Side-chain replacements in a nanobody against a bacterial UPF0033 domain-containing protein

Target, a bacterial UPF0033 domain-containing protein: MVSLDLRNLIIPFCLLKASNAFLSLKKGDILEILCDDQENFKNLMKIIPSDSCELISVKDLDETASGWKVQLKKINL

Starting nanobody, numbered sequentially along the chain: QVQLVESGGGLVQAGGSLRLSCAASGSTFSISAMGWYRQAPGKQRDFLAVITERRRILYADSVKGRFTISRDNAKNTAYLQMNSLKVEDTAVYYCAAATEGDDLFTYWGQGTQVTVSS

A model of the two together, with the target as the first chain:
């Protein structure tokens, strides 16, 4: 499982970083993303092909709930 | 053990609306997230929407602006309002849930058929 913290990152770097990490995954691998901005996450989901991943987990971060954690499973190479 | 029961599916004409409901029962832990997925014949299961206990919402781009997810935490129930339905929305719609003690969507409903006719 690869984990990326995209909180407090600006759009060009967070999208490139996540796209590169996802492309490096093998089928069945999990990318974990920590996120604090719904627009950044929406833009990320546009870049990652929807037929190559499955959203398998979404959880509020604990304590202050300043963000959330998602897990994407790679289902195609 | 958490049990999920979907309701509200059926046959609707294109351009119409449906509201799906998913009621969770049997959990001694809070339901940390609830989501909706669909699967059309011959296709992989598609993510549609997820809502967390604190009502943070994620949508798939394919349903942006047409579908709205909400939840009633007191009833452990999630809703999916589907507007402007298209023939390509025809699928079995599944509710999924995770509990506070588990990161994964491990609980799934039986699915409800939505059929959109032209």
């Amino acid at each position: 499982m690869v984990s990326l913290d995209l909180r407090n990152l600006i759009i060009p770097f967070c999208l490139l970083k996540a796209s590169n990490a996802f492309l490096s995954l093998k089928k069945g691998d999990i990318l974990e993303i920590l996120c604090d901005d719904q627009e950044n996450f929406k833009n990320l989901m546009k870049i990652i092909p929807s037929d190559s991943c499955e959203l398998i987990s979404v959880k509020d971060l604990d304590e202050t709930a300043s963000g959330w954690k998602v897990q994407l499973k790679k289902i195609n190479l | 053990q958490v049990q999920l029961v979907e309701s509200g599916g059926g046959l609707v004409q294109a351009g119409g609306s449906l509201r799906l409901s998913c009621a969770a029962s049997g959990s001694t832990f809070s339901i940390s997230a609830m989501g909706w997925y669909r699967q059309a014949p011959g296709k992989q299961r598609d993510f549609l929407a997820v809502i967390t206990e604190r009502r943070r919402i994620l949508y798939a781009d394919s349903v942006k602006g047409r579908f709205t997810i909400s939840r009633d935490n007191a009833k452990n129930t999630a809703y999916l309002q589907m507007n402007s339905l298209k023939v390509e929305d025809t699928a079995v719609y599944y509710c999924a849930a995770a509990t506070e003690g588990d990161d994964l969507f491990t609980y799934w409903g039986q699915g409800t058929q939505v059929t959109v006719s032209s």

None of these binders was made or assayed; all structures and outcomes are predictions.

The first candidate, R56S/F105G, ranked lower than the starting design, which remained the reference. Binder Arg56 in CDR2 had formed a salt bridge with target Asp60, while Phe105 in CDR3 had lain against target Ile56 and Ser57. The candidate could not be placed reliably, perhaps because two small residues offered too little contact surface.

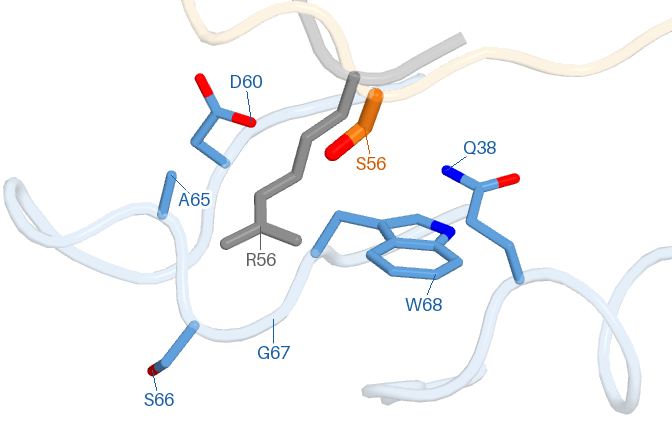
R56S near target Asp60, Gly67 and Trp68, with the old side chain gray, the new one orange and target residues blue. Throughout, dashed lines are the polar contacts of just the one model drawn; the description keeps to bonds found in a majority of the models.

A33Q/I57P/L104P was a better predicted binder and became the reference. In CDR1, Ala33 had only grazed target Val58, whereas the longer, polar Gln33 hydrogen-bonded to target Ser57 and leaned on Lys59. Binder Pro57 lacked the backbone hydrogen bond that isoleucine had made to target Gln38, and Pro104 kept leucine's contact with target Ile56. Glutamine's reach or proline's stiffness may have helped, but the effects were not separated.

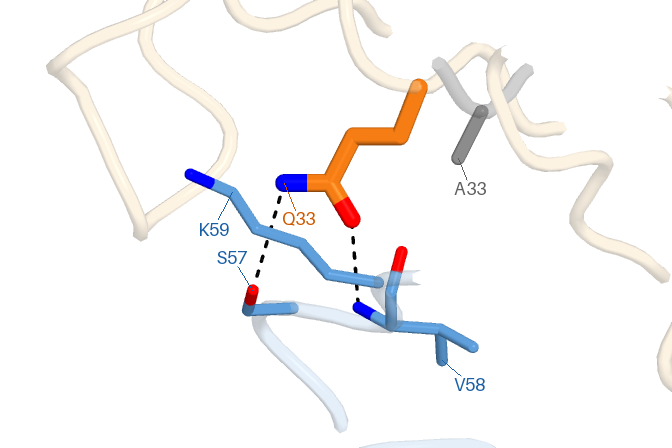
A33Q beside target Ser57, Val58 and Lys59.

Y59I/F105Y came out far behind in the prediction. Binder Tyr59 had only brushed target Gln38 and Phe41, while Phe105 had shared a backbone hydrogen bond with target Ile56. No dependable pose emerged, and the old contacts did not explain so large a drop.

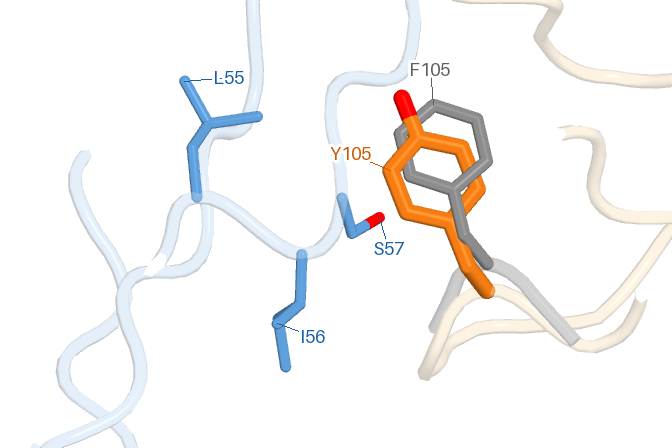
F105Y beside target Leu55, Ile56 and Ser57.

R56W/Y59F/P104E was predicted to be damaging. Binder Arg56 had hydrogen-bonded to the backbone of target Ala65; tryptophan instead rested on target Trp68. Binder Phe59 stayed peripheral and Glu104 still met target Ile56, but framework contacts with target Asp51 and Phe41 disappeared. The new aromatic contact may have been too little to offset those losses.

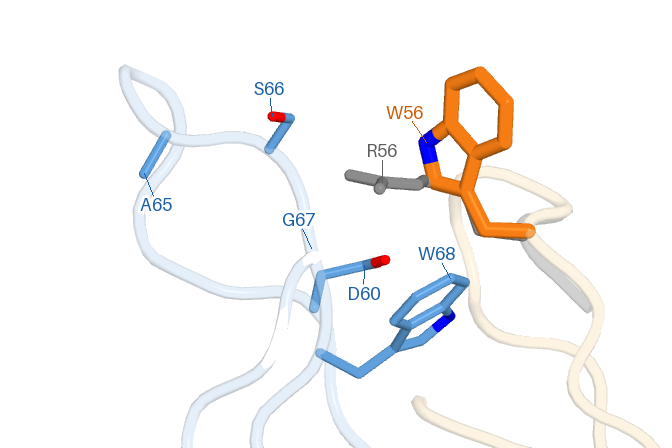
R56W near target Asp60, Ala65 and Trp68.

The candidate carrying Q33L/E53R ranked far lower. Leucine could not reproduce the hydrogen bond from the binder's glutamine to target Ser57, and the second replacement reversed a CDR2 charge at the fringe of target Asp60. With no reliable model of the complex, either could have been responsible.

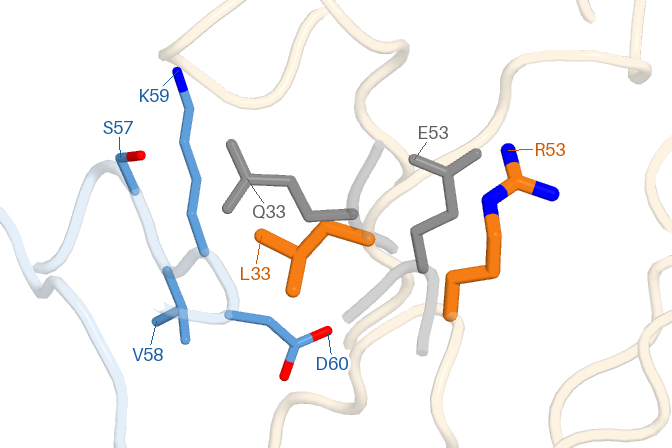
Q33L/E53R along target residues Ser57 to Asp60.

R54K/F105H came out ahead in the prediction and was carried forward. In CDR2, Lys54 kept the backbone hydrogen bond to target Asp60 but dropped arginine's contacts with target Glu63. Binder His105 made no lasting contact where phenylalanine had engaged target Ile56. Binder Gln33 traded its bond to target Ser57 for contact with Val58, and a framework salt bridge to target Glu54 vanished. These changes, mostly losses, did not explain the gain.

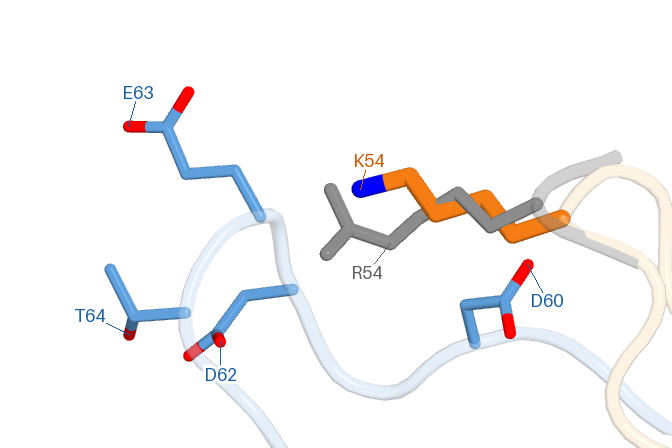
R54K near target Asp60, Asp62 and Glu63.

L58Y/P104F was a much poorer predicted binder. Leu58 in CDR2 had nestled among target Gln38, Phe41 and Trp68, and Pro104 in CDR3 had rested on target Ile56. Both replacements added aromatic bulk, so crowding was plausible, although the pose was too uncertain to show it.

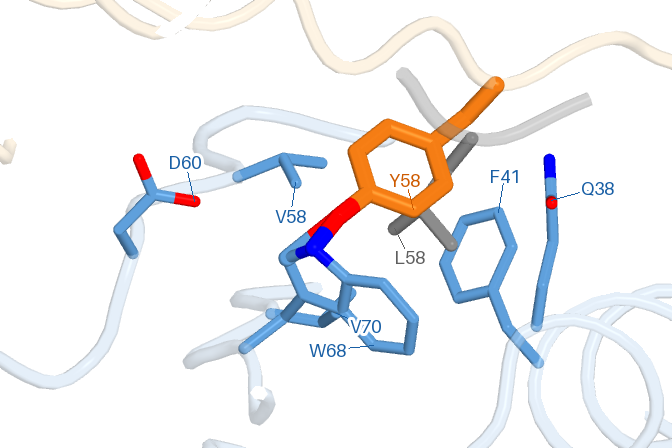
L58Y among target Gln38, Phe41, Val58 and Trp68.

With K54N/L58M, the design fell far behind in the prediction and had no well-defined pose. Asparagine removed a positive charge beside target Asp60, while methionine put a longer, more flexible chain against target Phe41 and Trp68. Hydrophobicity alone may not have been enough at binder position 58, though the lost charge could also have mattered.

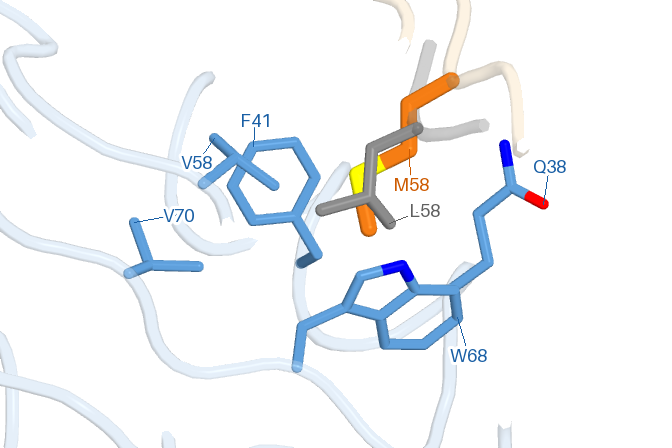
L58M among target Phe41, Trp68 and Val70.

G101E/T106N, both in CDR3, was predicted to be advantageous and gave the new reference. Binder Thr106 had scarcely reached target Ile56, whereas Asn106 hydrogen-bonded to target Glu54 and the backbone of Leu55. An amide, able to donate and accept hydrogen bonds, suits an exposed strand. Binder position 101 had no persistent contact before or after, making asparagine the likelier contributor, though it was not tried alone.

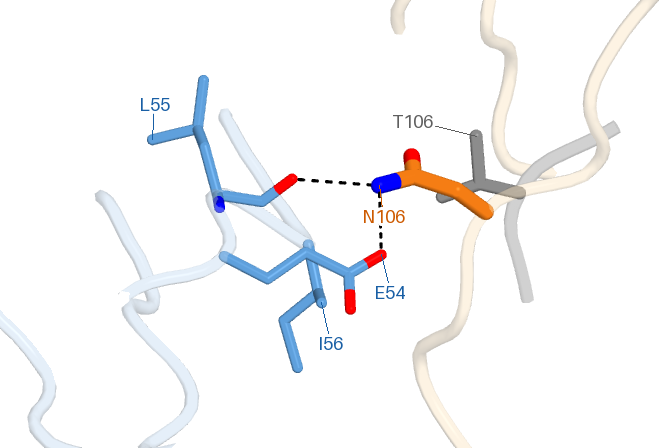
T106N beside target Glu54, Leu55 and Ile56.

P57R/L58V ranked far below that reference. By this stage the backbone of binder Pro57 hydrogen-bonded to target Gln38. Arginine may have loosened this part of CDR2, and the shorter valine may have fallen short of target Phe41 and Trp68, but there was no trustworthy pose in which to check.

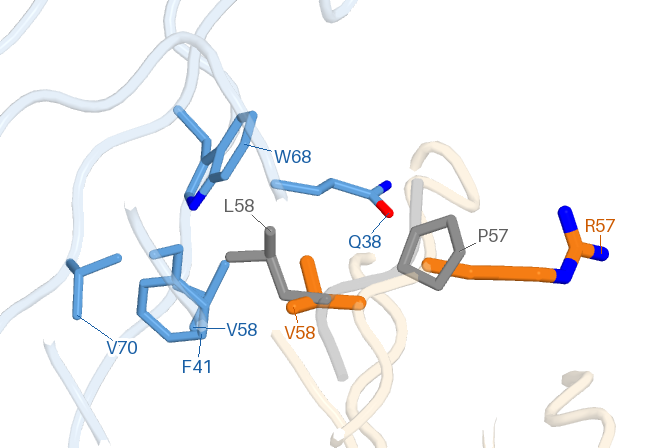
P57R/L58V near target Gln38, Phe41 and Trp68.

V50L/P57A was predicted to be severely damaging. Val50 in CDR2 had fitted against target Leu55 and Val58, where a larger leucine might have lacked room. Alanine removed proline's backbone restraint next to target Gln38. The candidate's own contacts could not be established.

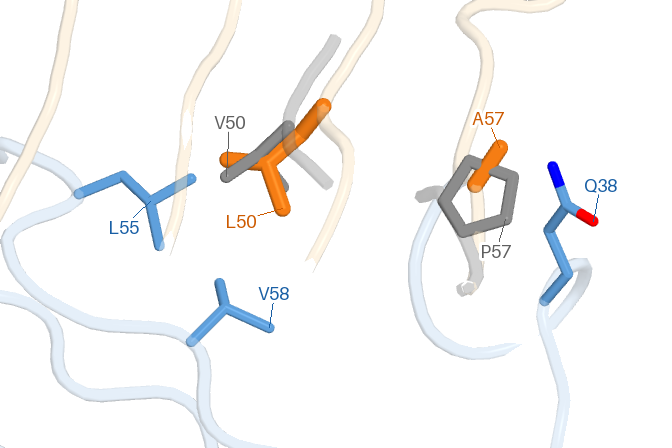
V50L/P57A near target Gln38, Leu55 and Val58.

R56F/Y59F gave a far poorer predicted binder. In the reference, binder Arg56 paired with target Asp60, hydrogen-bonded to the backbones of Ala65 and Gly67, and lay against Trp68. Phenylalanine could supply neither the charge nor the side-chain donors. No convincing pose remained, and since binder Tyr59 had barely met the target, arginine's loss seemed the likelier cause.

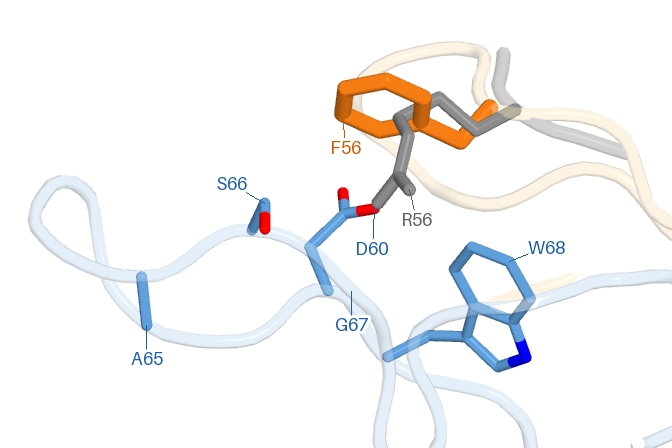
R56F near target Asp60, Ala65, Gly67 and Trp68.

K54R/P57N/P104K ranked much lower, with no settled placement on the target. It restored the original arginine beside target Asp60 and removed the binder prolines facing target Gln38 and Ile56. Because binder Arg54 had been accommodated in earlier references, added loop flexibility was the more plausible explanation.

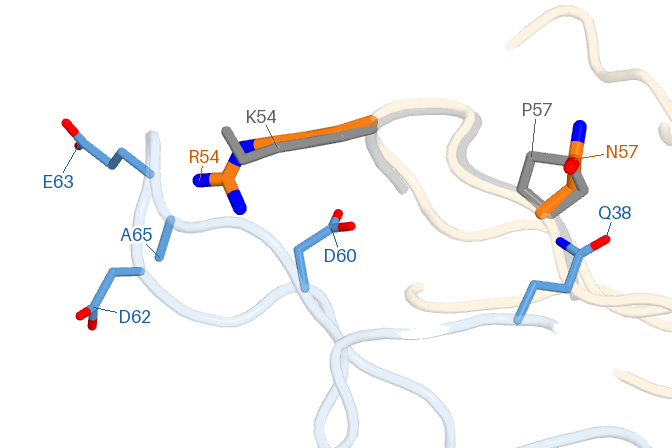
K54R/P57N near target Gln38, Asp60 and Glu63.

The prediction put R56M/P57E far behind the reference. Methionine retained much of binder Arg56's length but could not form its salt bridge to target Asp60, and glutamate replaced the proline beside target Gln38. A more negative CDR2 may have suited the area around target Asp60 poorly, though the pose was unresolved.

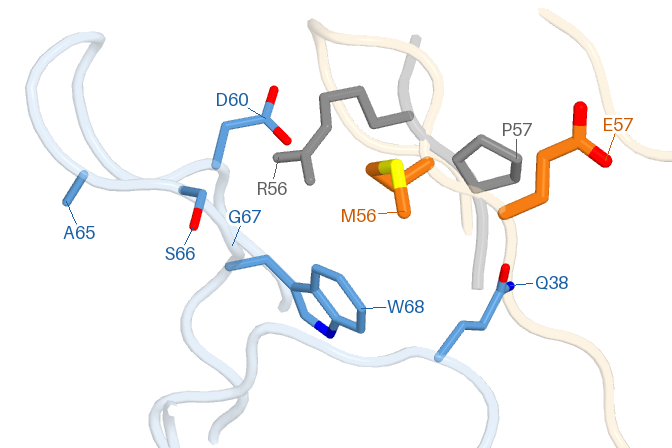
R56M/P57E near target Gln38, Asp60 and Trp68.

R56W/L58Y/Y59L was predicted to be highly damaging. It removed the binder's salt bridge to target Asp60 and enlarged the residue facing target Phe41, and no credible complex resulted. An earlier candidate with binder Trp56 had kept a pose, so the tyrosine, or the leucine at the lightly engaged position 59, probably added to the harm.

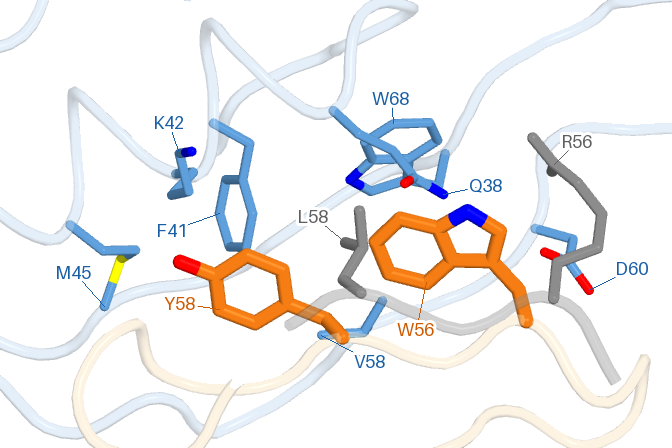
R56W/L58Y near target Phe41, Asp60 and Trp68.

S32N/T52N was predicted to be tolerated, ranking about level with the reference, which was retained. Binder position 32 stayed marginal. Asn52 in CDR2 preserved threonine's hydrogen bond to target Asp60 and added one to the backbone of Val58. Binder Gln33 also gained bonds to that strand, but binder Lys54 lost its backbone bond to target Asp60, so gains and losses may have cancelled.

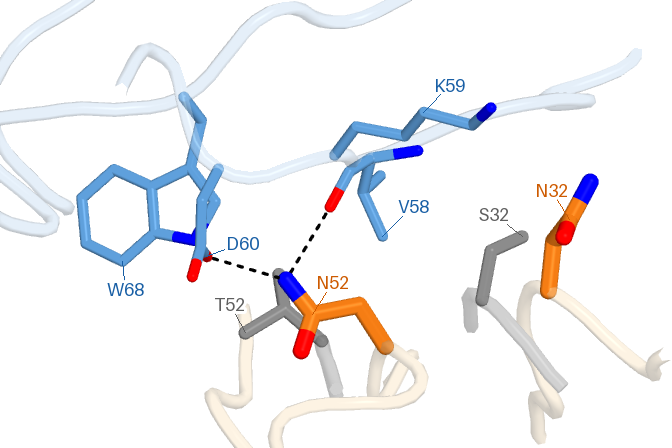
S32N/T52N beside target Val58, Lys59 and Asp60.

P57I/N106R was a much poorer predicted binder and could not be positioned with confidence. Binder Asn106 had bonded to target Glu54 and Leu55, and arginine, despite a charge complementary to glutamate, may have been too long for that geometry. Binder Ile57 had bonded to target Gln38 in the starting design, which pointed tentatively to N106R.

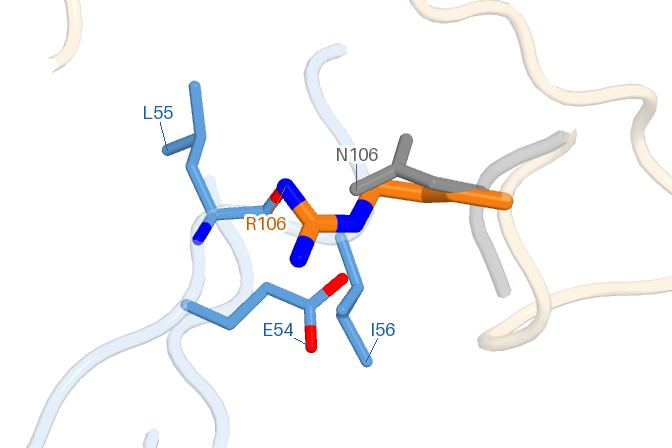
N106R laid onto the earlier design's pose, beside target Glu54, Leu55 and Ile56.

R55S/A98G ranked higher and was adopted. Neither arginine nor serine at CDR2 position 55 held a steady contact, and glycine in CDR3 gave up alanine's faint touch on target Ile56. Binder Gln33 lost a hydrogen bond to the backbone of target Val58. The contacts offered no explanation for the improvement.

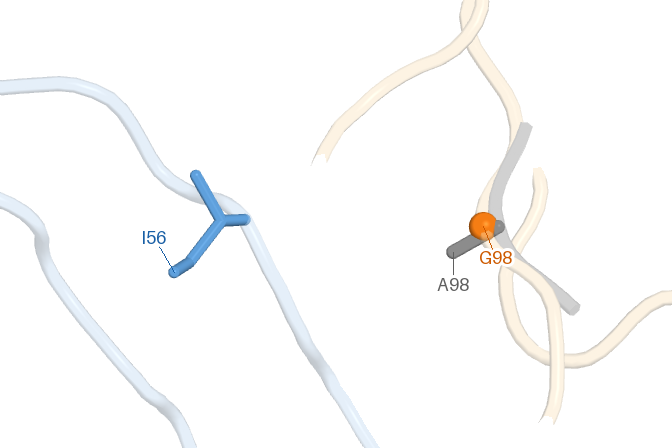
A98G near target Ile56.

That candidate was the best overall, ranking far above the start with a confidently predicted interface. It carried A33Q/R54K/R55S/I57P/A98G/G101E/L104P/F105H/T106N.

Final sequence: QVQLVESGGGLVQAGGSLRLSCAASGSTFSISQMGWYRQAPGKQRDFLAVITEKSRPLYADSVKGRFTISRDNAKNTAYLQMNSLKVEDTAVYYCAAGTEEDDPHNYWGQGTQVTVSS

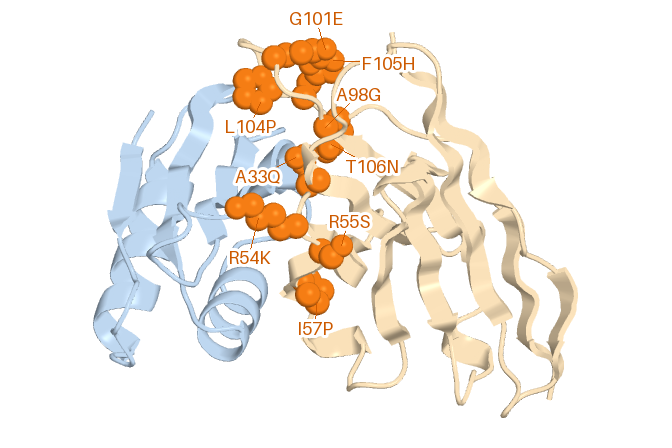
The whole final complex, with the target pale blue, the binder pale orange and side chains that differ from the start as orange spheres.

The predictions favored a binder that followed the target strand from Glu54 to Asp60 with hydrogen bonds while covering the neighboring Phe41 and Trp68. CDR2 carried much of this interface. Its preferred residues were a compact Val50 against target Val58, a small polar threonine or asparagine at 52 and positive Lys54 and Arg56 around target Asp60, Pro57 beside target Gln38, and Leu58 against the aromatic pair.

Along the strand, the favored binder used amides at Gln33 and Asn106, set Pro104 on target Ile56, and paired Glu100 with target Lys59. Its framework added Tyr37 bonding to the backbone of target Leu55, Phe47 against target Phe41, and Asp61 paired with target Lys46, although these three and Glu100 were never varied.

The predictions disfavored every candidate that replaced binder Arg56, Leu58 or, once introduced, either proline, as well as those that enlarged Val50 or exchanged the amide at 33 or 106. Because replacements always came in groups, these preferences are inferences from combinations.